Client: The target is peptide methionine sulfoxide reductase MsrA from Mycobacterium sp.

Target sequence: MSDHKKAILAGGCFWGMQDLIRKQPGVVSTRVGYTGGQNDHPTYRNHPGHAESIEITYDPAQTDYRALLEFFFQIHDPTTKNRQGNDVGTSYRSAIFYVDDEQKRVALDTIADVDASGLWPGKVVTEVTPAGEFWEAEPEHQDYLERMPWGYTCHFPRPDWKLPKRADAKA

Starting minibinder: QSEPSAPGKPSKKKPYEDMSRAALRSQLRQQLEMLAYAIKHGEKGYSREDIERILMRIRLILEELAQ

Here is the predicted structure of the unmutated complex.
Amino acid sequence: MSDHKKAILAGGCFWGMQDLIRKQPGVVSTRVGYTGGQNDHPTYRNHPGHAESIEITYDPAQTDYRALLEFFFQIHDPTTKNRQGNDVGTSYRSAIFYVDDEQKRVALDTIADVDASGLWPGKVVTEVTPAGEFWEAEPEHQDYLERMPWGYTCHFPRPDWKLPKRADAKA
Amino acid sequence: QSEPSAPGKPSKKKPYEDMSRAALRSQLRQQLEMLAYAIKHGEKGYSREDIERILMRIRLILEELAQ
């Protein structure tokens, strides 16, 4: 069996994040939850310091962390501090919770490329921090937009927020 | 400048019933921006189903604002 890997990202309301990310090639499964905050057993109504987040299980034979990050930066605005669209607060911050040093390096490289591109509306403010415990959100938050296709979301792909292909292997 | 932040998310029962009027207006602007991206990029980034979902969200938001 192939070894699956995990990525943990926060880009605002996890309903919209899950709706888009689950469709990406190589994504095996997802769950939404809370991480990066202060209390144990957080809930939708009580998660101080936590971000609404998505845990992505992916097949490295079909995709990679860089590709997932490029999509992540395409579907949310990483240039607004503690907000995503209509949602304001630390719950909705842009964050990458890395699980190892390789993810940290790739995250920082991707952010540098986004900033250098000039294609986004400002400078990336995405937090890059070690992953802690991921607290699975209540069942009604899982797969929400599958049950509620016209439900609230502020996430959409911006096809013009696309990094140019790297022309050569980075030295 | 941008409007004050929207206070919350819609309830599980009806997507937009519990949103404030300021939040509804902000969400409408956002759905219109999504629609503009969908029209500009067509099948490269958005399916017919994606566009239909955006249009239905706009309709539901407008119905709530009309109350």

Consultant: All structures and outcomes here come from computation, not from experiment.

Client: What about leucine in place of Gln27, valine in place of Arg53 and phenylalanine in place of Arg57? On the binder's helices, these respectively hydrogen-bond to target Asn86, pair with target Asp19 and lean on target Trp150.

Consultant: The variant comes out far behind the start in the prediction and is dropped. It has no reliable placement, perhaps because hydrophobic side chains cannot replace those polar links.

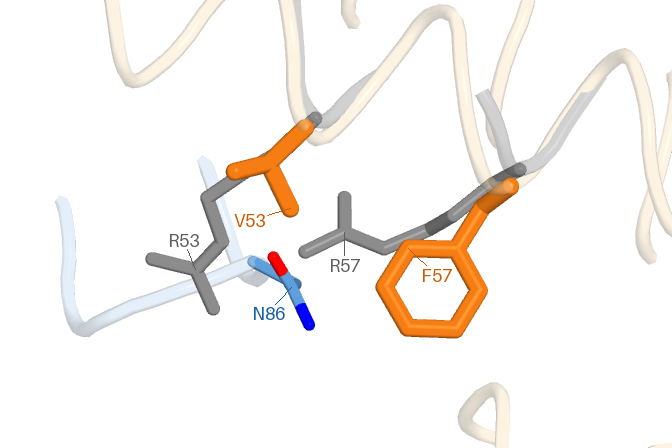
Valine in place of Arg53 and phenylalanine in place of Arg57, with target Asn86; old side chains are gray, new ones orange and target residues blue. Each close-up shows one of several predicted models, with close polar atoms joined by dashes; the description keeps to bonds found in a majority of the models.

Client: And proline in place of Lys12 with histidine in place of Gly45? These loop residues only graze the target, near its Met148 and Pro159 respectively.

Consultant: This comes out ahead in the prediction and becomes the incumbent. Binder Pro12 nestles against target Trp15, His141 and Tyr144, with a backbone hydrogen bond to the tyrosine, while binder His45 meets target Pro159. Proline's nonpolar ring plausibly suits the aromatic patch, though either substitution could contribute.

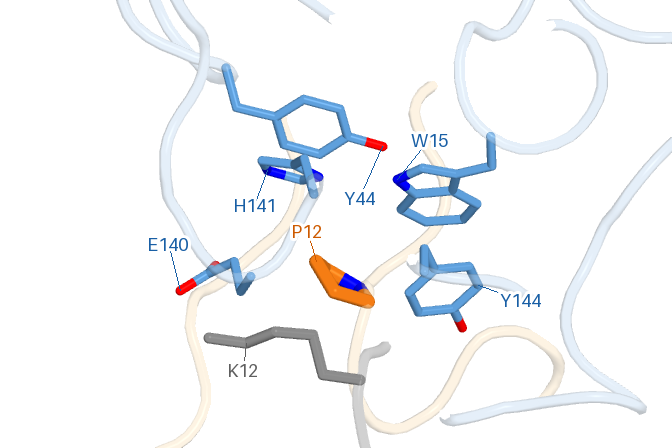
Proline in place of Lys12, with target Trp15, His141 and Tyr144.

Client: How about proline in place of both Ala6 and Lys9, plus histidine in place of Pro12? In the binder's N-terminal loop, these respectively touch target Arg45, pair with target Glu52 and cover the aromatic patch.

Consultant: The prediction puts it behind. The binder shifts, and none of the new residues holds a steady contact. Losing the salt bridge and aromatic packing together is a likely cause.

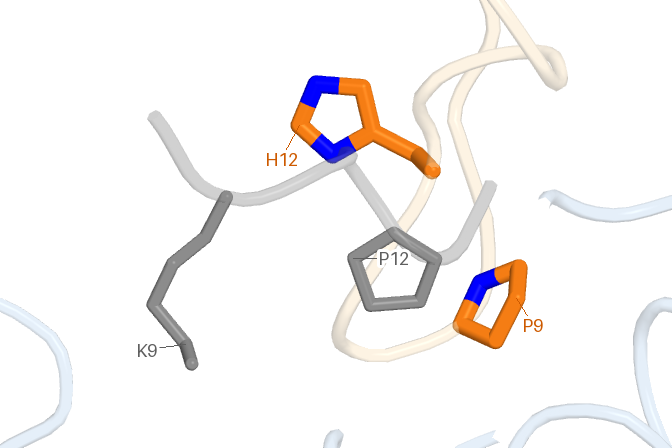
Proline in place of Lys9 and histidine in place of Pro12, with the old binder overlaid on the new pose.

Client: Take serine in place of Ala23, glutamate in place of Gln30 and glycine in place of His45. On the binder's first helix, Ala23 has no steady partner and Gln30 touches target Cys154; the histidine meets target Pro159.

Consultant: It comes out level, so the incumbent stays. Binder Glu30 keeps its packing and hydrogen-bonds to target Asn86, while the glycine makes little contact. Small gains and losses may cancel.

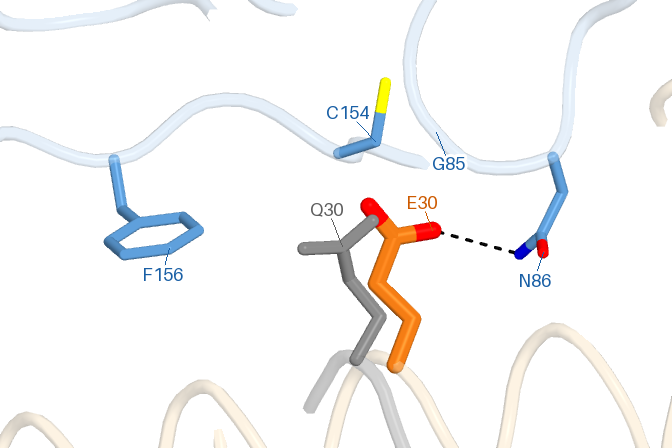
Glutamate in place of Gln30, with target Asn86 and Cys154.

Client: What of serine in place of Pro4, a loop residue without steady contacts, and tyrosine in place of His45, beside target Pro159?

Consultant: The prediction is level again, and neither is kept. The serine hydrogen-bonds to the backbone of target Val88 and Gly89, apparently to little effect, and the tyrosine simply takes over histidine's packing.

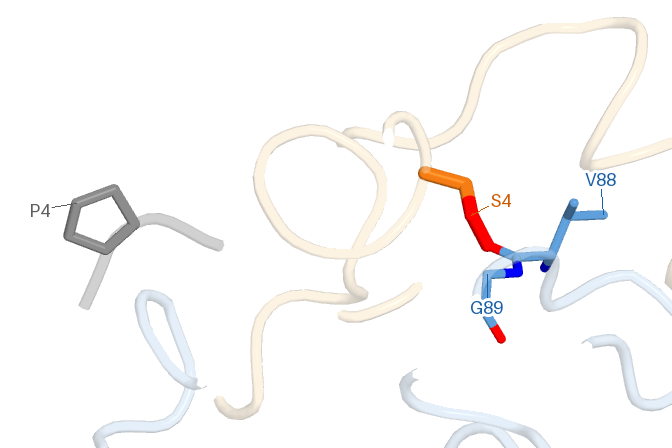
Serine in place of Pro4, overlaid, with target Val88 and Gly89.

Client: Consider phenylalanine in place of Pro10 and tyrosine in place of Met34. The loop proline touches target Trp15, Tyr44 and Tyr152; the first-helix methionine lies against target Phe156.

Consultant: That variant comes out behind. The binder shifts, its Phe10 settles near target Tyr144 and Met148, and its Lys9 loses target Glu52. Binder Tyr34 adds target Pro157, but the larger rings may displace more useful contacts than they make.

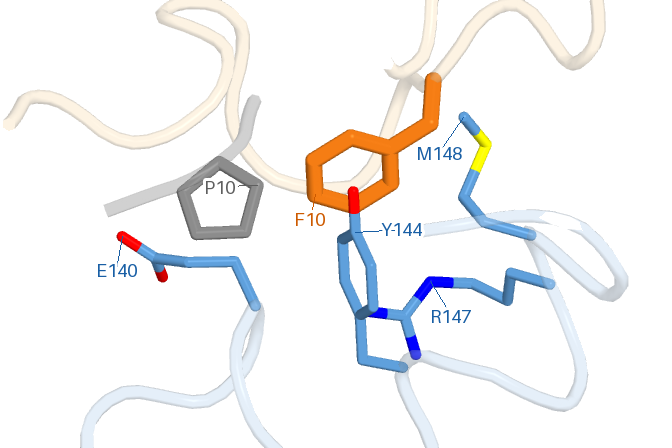
Phenylalanine in place of Pro10, overlaid, with target Glu140, Tyr144, Arg147 and Met148.

Client: And serine in place of Pro7, glycine in place of Pro10 and isoleucine in place of Gln30? The first has no steady partner, the second rests on target Trp15 and Tyr152, and the third on target Cys154.

Consultant: It comes out ahead in the prediction, and all three carry forward. Binder Ile30 covers target Gly85 and Cys154, while binder Lys9 gains target Cys13 and Trp15. Glycine makes little contact, but a more flexible loop may let the lysine settle, and isoleucine probably suits the fairly nonpolar cysteine.

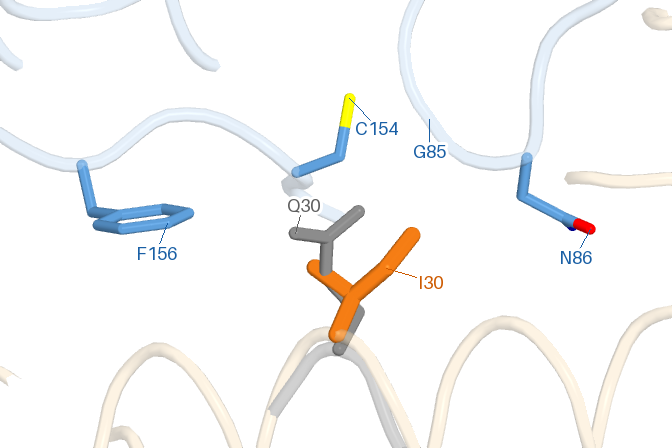
Isoleucine in place of Gln30, with target Gly85, Asn86 and Cys154.

Client: What happens with asparagine in place of Lys9 and valine in place of Pro15? The lysine reaches among target aromatics to target Glu52; the loop proline touches target Gly151.

Consultant: They come out level and are not kept. Valine retains its contact, but asparagine has no steady partner. The binder shifts and its Glu3 reaches target Cys13, so a rearranged loop may compensate.

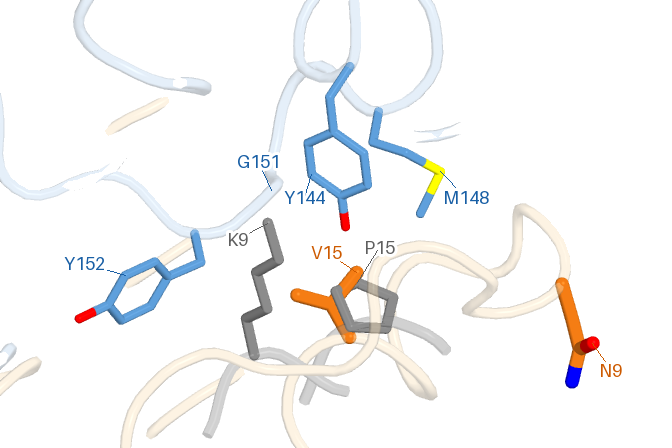
Asparagine in place of Lys9 and valine in place of Pro15, overlaid, with target Met148, Gly151 and Tyr152.

Client: How about glycine in place of Ser26 and isoleucine in place of Met34? On the first helix, the serine touches target Asn86, and the methionine spans target Thr153, Cys154 and Phe156.

Consultant: The prediction has it even with the incumbent, which stays. Glycine only skims target Asn86, while isoleucine still covers target Cys154 and Phe156, which seems sufficient.

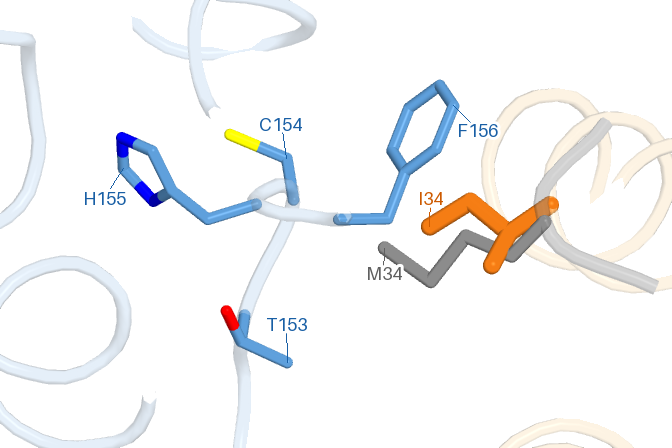
Isoleucine in place of Met34, with target Thr153, Cys154 and Phe156.

Client: Then glutamate in place of Lys9, the partner of target Glu52, with phenylalanine in place of Met34, which spans target Thr153, Cys154 and Phe156?

Consultant: This falls far behind in the prediction. The glutamate has no steady contact, and the phenylalanine keeps only target Phe156. Repulsion from target Glu52 is a plausible cause, though a poorly fitting ring could share the blame.

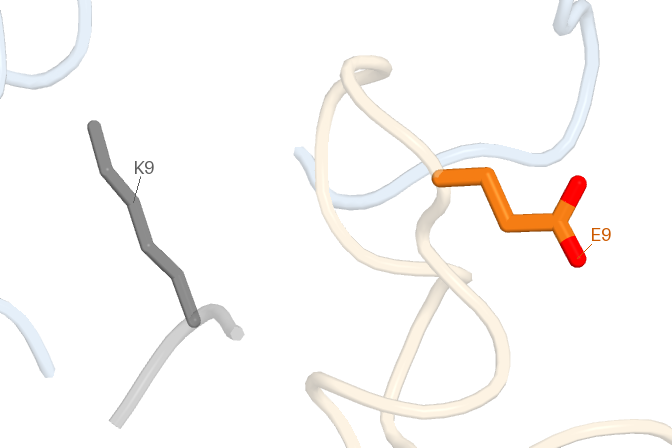
Glutamate in place of Lys9, with the old binder overlaid on the new pose.

Client: What about proline in place of Ser5 and glutamate in place of Ile30? The loop serine brushes target Val88 and Tyr92; the isoleucine covers target Gly85 and Cys154.

Consultant: The pair comes out far behind. Proline gains packing against target Tyr44 and Tyr92, but glutamate scarcely reaches isoleucine's partners. Lost hydrophobic packing may explain it: the earlier, level variant with glutamate here had only glutamine to lose. The proline could also contribute.

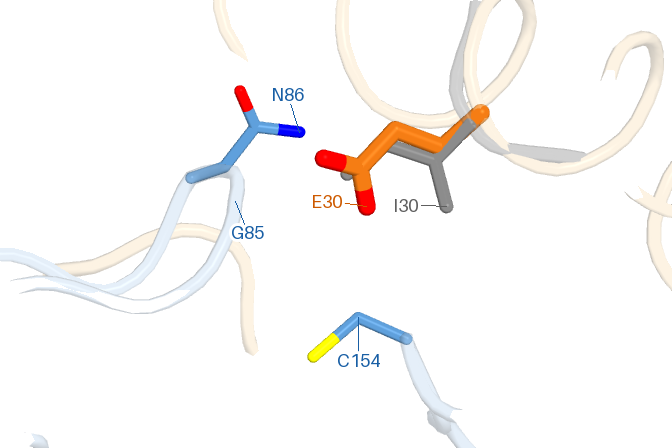
Glutamate in place of Ile30, with target Gly85, Asn86 and Cys154.

Client: And glutamate in place of Lys13 with phenylalanine in place of His41? The loop lysine grazes target Met148; the histidine, late in the first helix, lies on target Pro159 and Asp160.

Consultant: It comes out slightly ahead in the prediction and becomes the incumbent. Both positions keep their neighbors, while binder Arg53 gains a salt bridge to target Asp19 and binder Lys40 loses one to target Asp160. Phenylalanine may suit the proline ring better, but the contacts give no clear explanation.

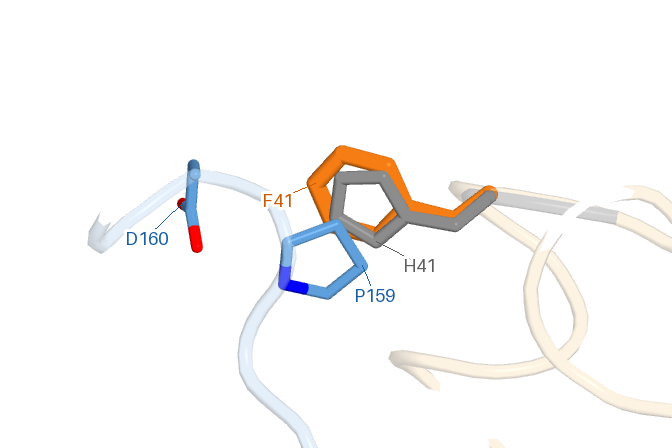
Phenylalanine in place of His41, with target Pro159 and Asp160.

Client: Consider arginine in place of Lys9, which pairs with target Glu52, and glycine in place of Ser26, now hydrogen-bonded to target Asn86.

Consultant: The result is level, and neither carries forward. Arginine reproduces the salt bridge and the packing against target Cys13, Trp15, Tyr44, Tyr92 and Tyr152, suggesting that either long, positive side chain fits. The serine's hydrogen bond looks dispensable.

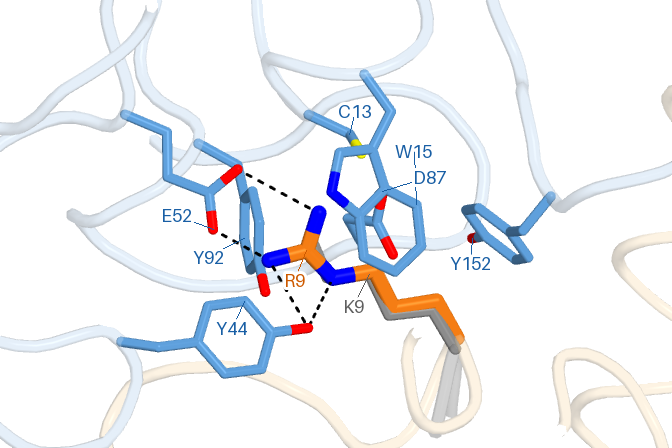
Arginine in place of Lys9, with target Trp15, Tyr44, Glu52 and Tyr92.

Client: What of tyrosine in place of both Met19 and Asp50? The loop methionine rests on target Tyr152, and the second-helix aspartate just reaches target Lys23.

Consultant: In the prediction it comes out behind. Binder Tyr19 keeps target Tyr152 and binder Tyr50 grazes target Phe156, but the binder shifts and its Lys9 loses packing against target Cys13, Trp15 and Tyr44. The added bulk may unseat the loop.

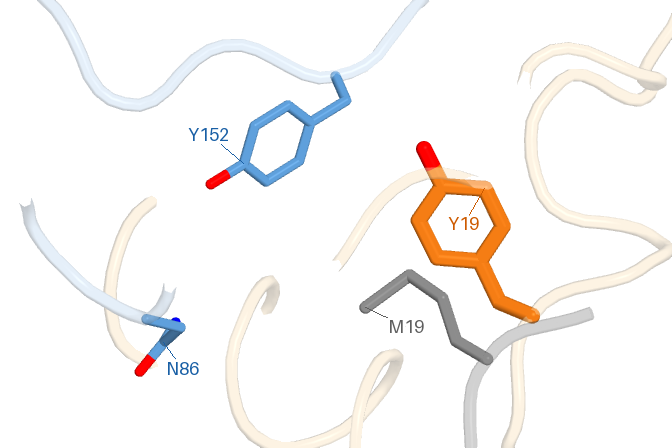
Tyrosine in place of Met19, with target Asn86 and Tyr152.

Client: How about proline in place of Gln1, leucine in place of Pro12 and serine in place of Gln27? The first has no steady partner, the second covers target Trp15 and Tyr144, and the third hydrogen-bonds to the backbone of target Thr153.

Consultant: It finishes level, leaving the incumbent unchanged. Leucine preserves proline's contacts, and serine bonds to target Asn86 instead. The aromatic patch apparently accepts more than one nonpolar shape.

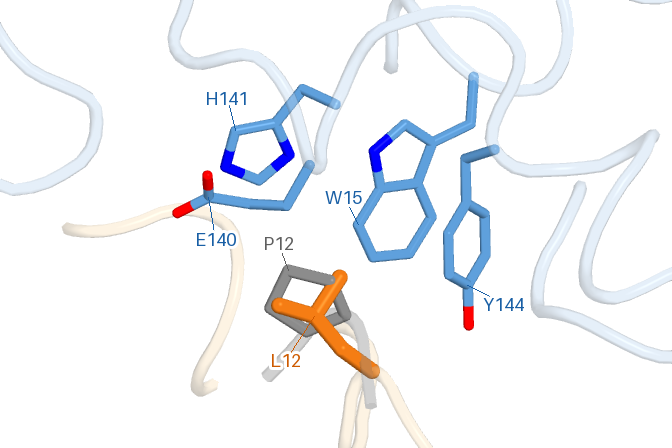
Leucine in place of Pro12, with target Trp15 and Tyr144.

Client: Take isoleucine in place of Ser11, leucine in place of Met34 and tyrosine in place of Arg57. The loop serine lacks steady contacts, the methionine spans target Thr153, Cys154 and Phe156, and the arginine lies on target Trp150 and Thr153.

Consultant: That comes out far behind in the prediction. The binder sits differently, with isoleucine and tyrosine both on target Trp150 and leucine keeping only target Phe156. The new hydrophobic groups may encourage a poorer arrangement, though no single substitution can be blamed.

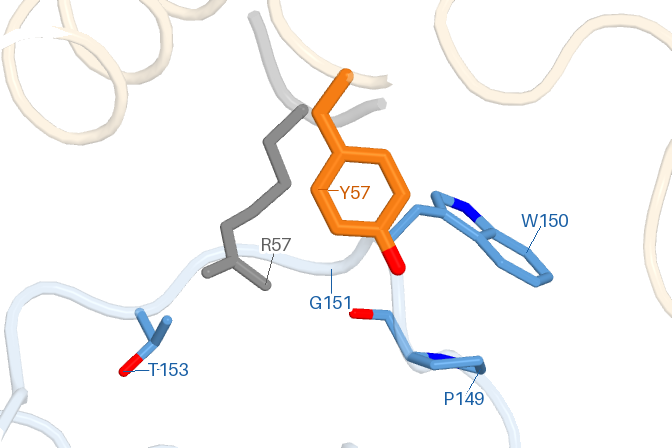
Tyrosine in place of Arg57, with target Pro149, Trp150 and Thr153.

Client: And threonine in place of Ser7 with lysine in place of Arg53? The serine hydrogen-bonds to target Asp87; the arginine pairs with target Asp19 and rests on target Pro149 and Trp150.

Consultant: They come out level and are set aside. Threonine trades the hydrogen bond for packing against target Asp87 and Val88. Lysine keeps target Trp150 without the salt bridge, which therefore seems optional.

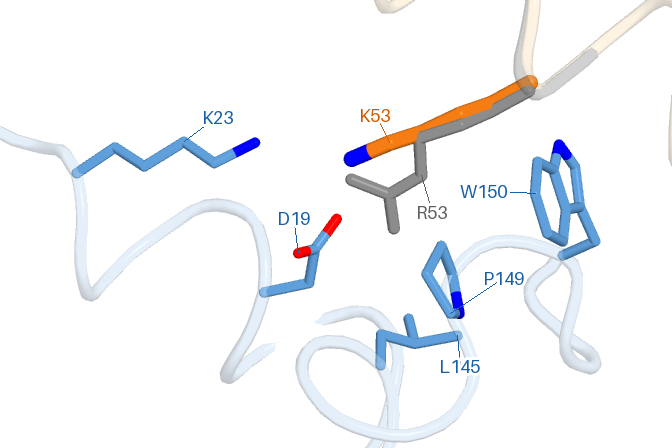
Lysine in place of Arg53, with target Asp19, Lys23 and Trp150.

Client: What about isoleucine in place of Ala6, glutamine in place of Gly8 and methionine in place of Pro12? These loop residues respectively touch target Val88, skim target Asn86 and cover target Trp15 and Tyr144.

Consultant: The prediction is level, so the incumbent holds. Isoleucine reaches target Cys13, Tyr92 and Tyr152, glutamine grazes target Arg45, and methionine adds target Glu140 and His141. Binder Lys9 swaps target Glu52 for target Asp87 and loses some packing, perhaps offsetting those gains.

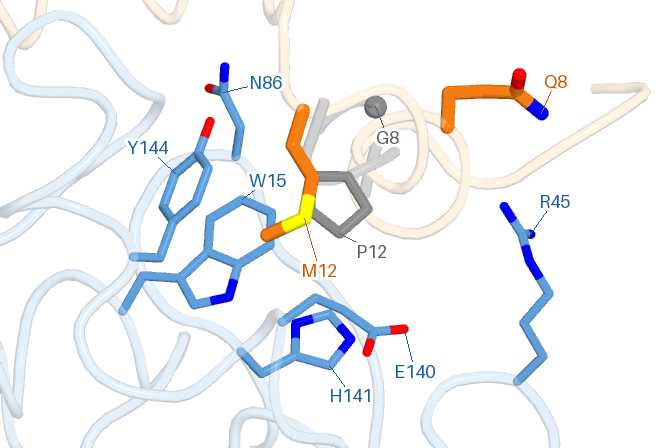
Methionine in place of Pro12 and glutamine in place of Gly8, with target Trp15, Arg45, His141 and Tyr144.

Client: Which design is best overall?

Consultant: The incumbent, carrying Ser7, Gly10, Pro12, Glu13, Ile30, Phe41 and His45, comes out far ahead of the start in the prediction, with a confidently modelled interface.

Its sequence: QSEPSASGKGSPEKPYEDMSRAALRSQLRIQLEMLAYAIKFGEKHYSREDIERILMRIRLILEELAQ

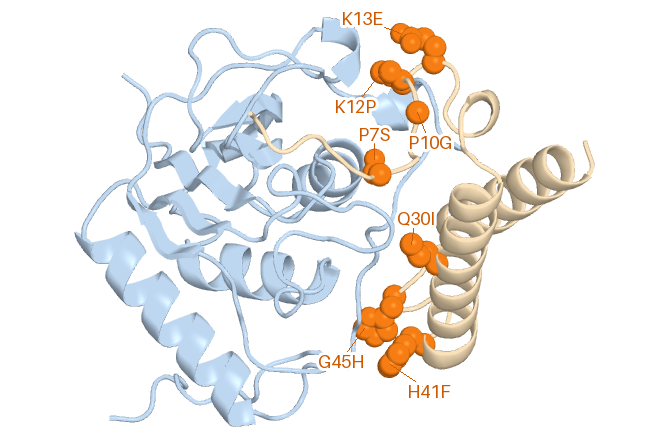
The final complex, with the target pale blue, the binder pale orange and side chains that differ from the start as orange spheres.

Client: What does this target want from a binder?

Consultant: The substitutions come in groups, so these preferences are inferred. In the binder's loop, the predictions favor lysine or arginine at position 9, reaching among aromatic rings to target Glu52, although a rearranged variant tolerates asparagine. At position 12 they favor nonpolar proline, leucine or methionine against target Trp15 and Tyr144.

On the binder's helices, they favor isoleucine at 30 and methionine or isoleucine at 34 over target Cys154 and Phe156, perhaps phenylalanine at 41 on target Pro159, and long, positive side chains at 53 and 57 beside target Trp150. They weigh against glutamate at 9, giving up hydrophobic packing at 30, and aromatic rings at 10, 34 or 57, or at 19 and 50 together.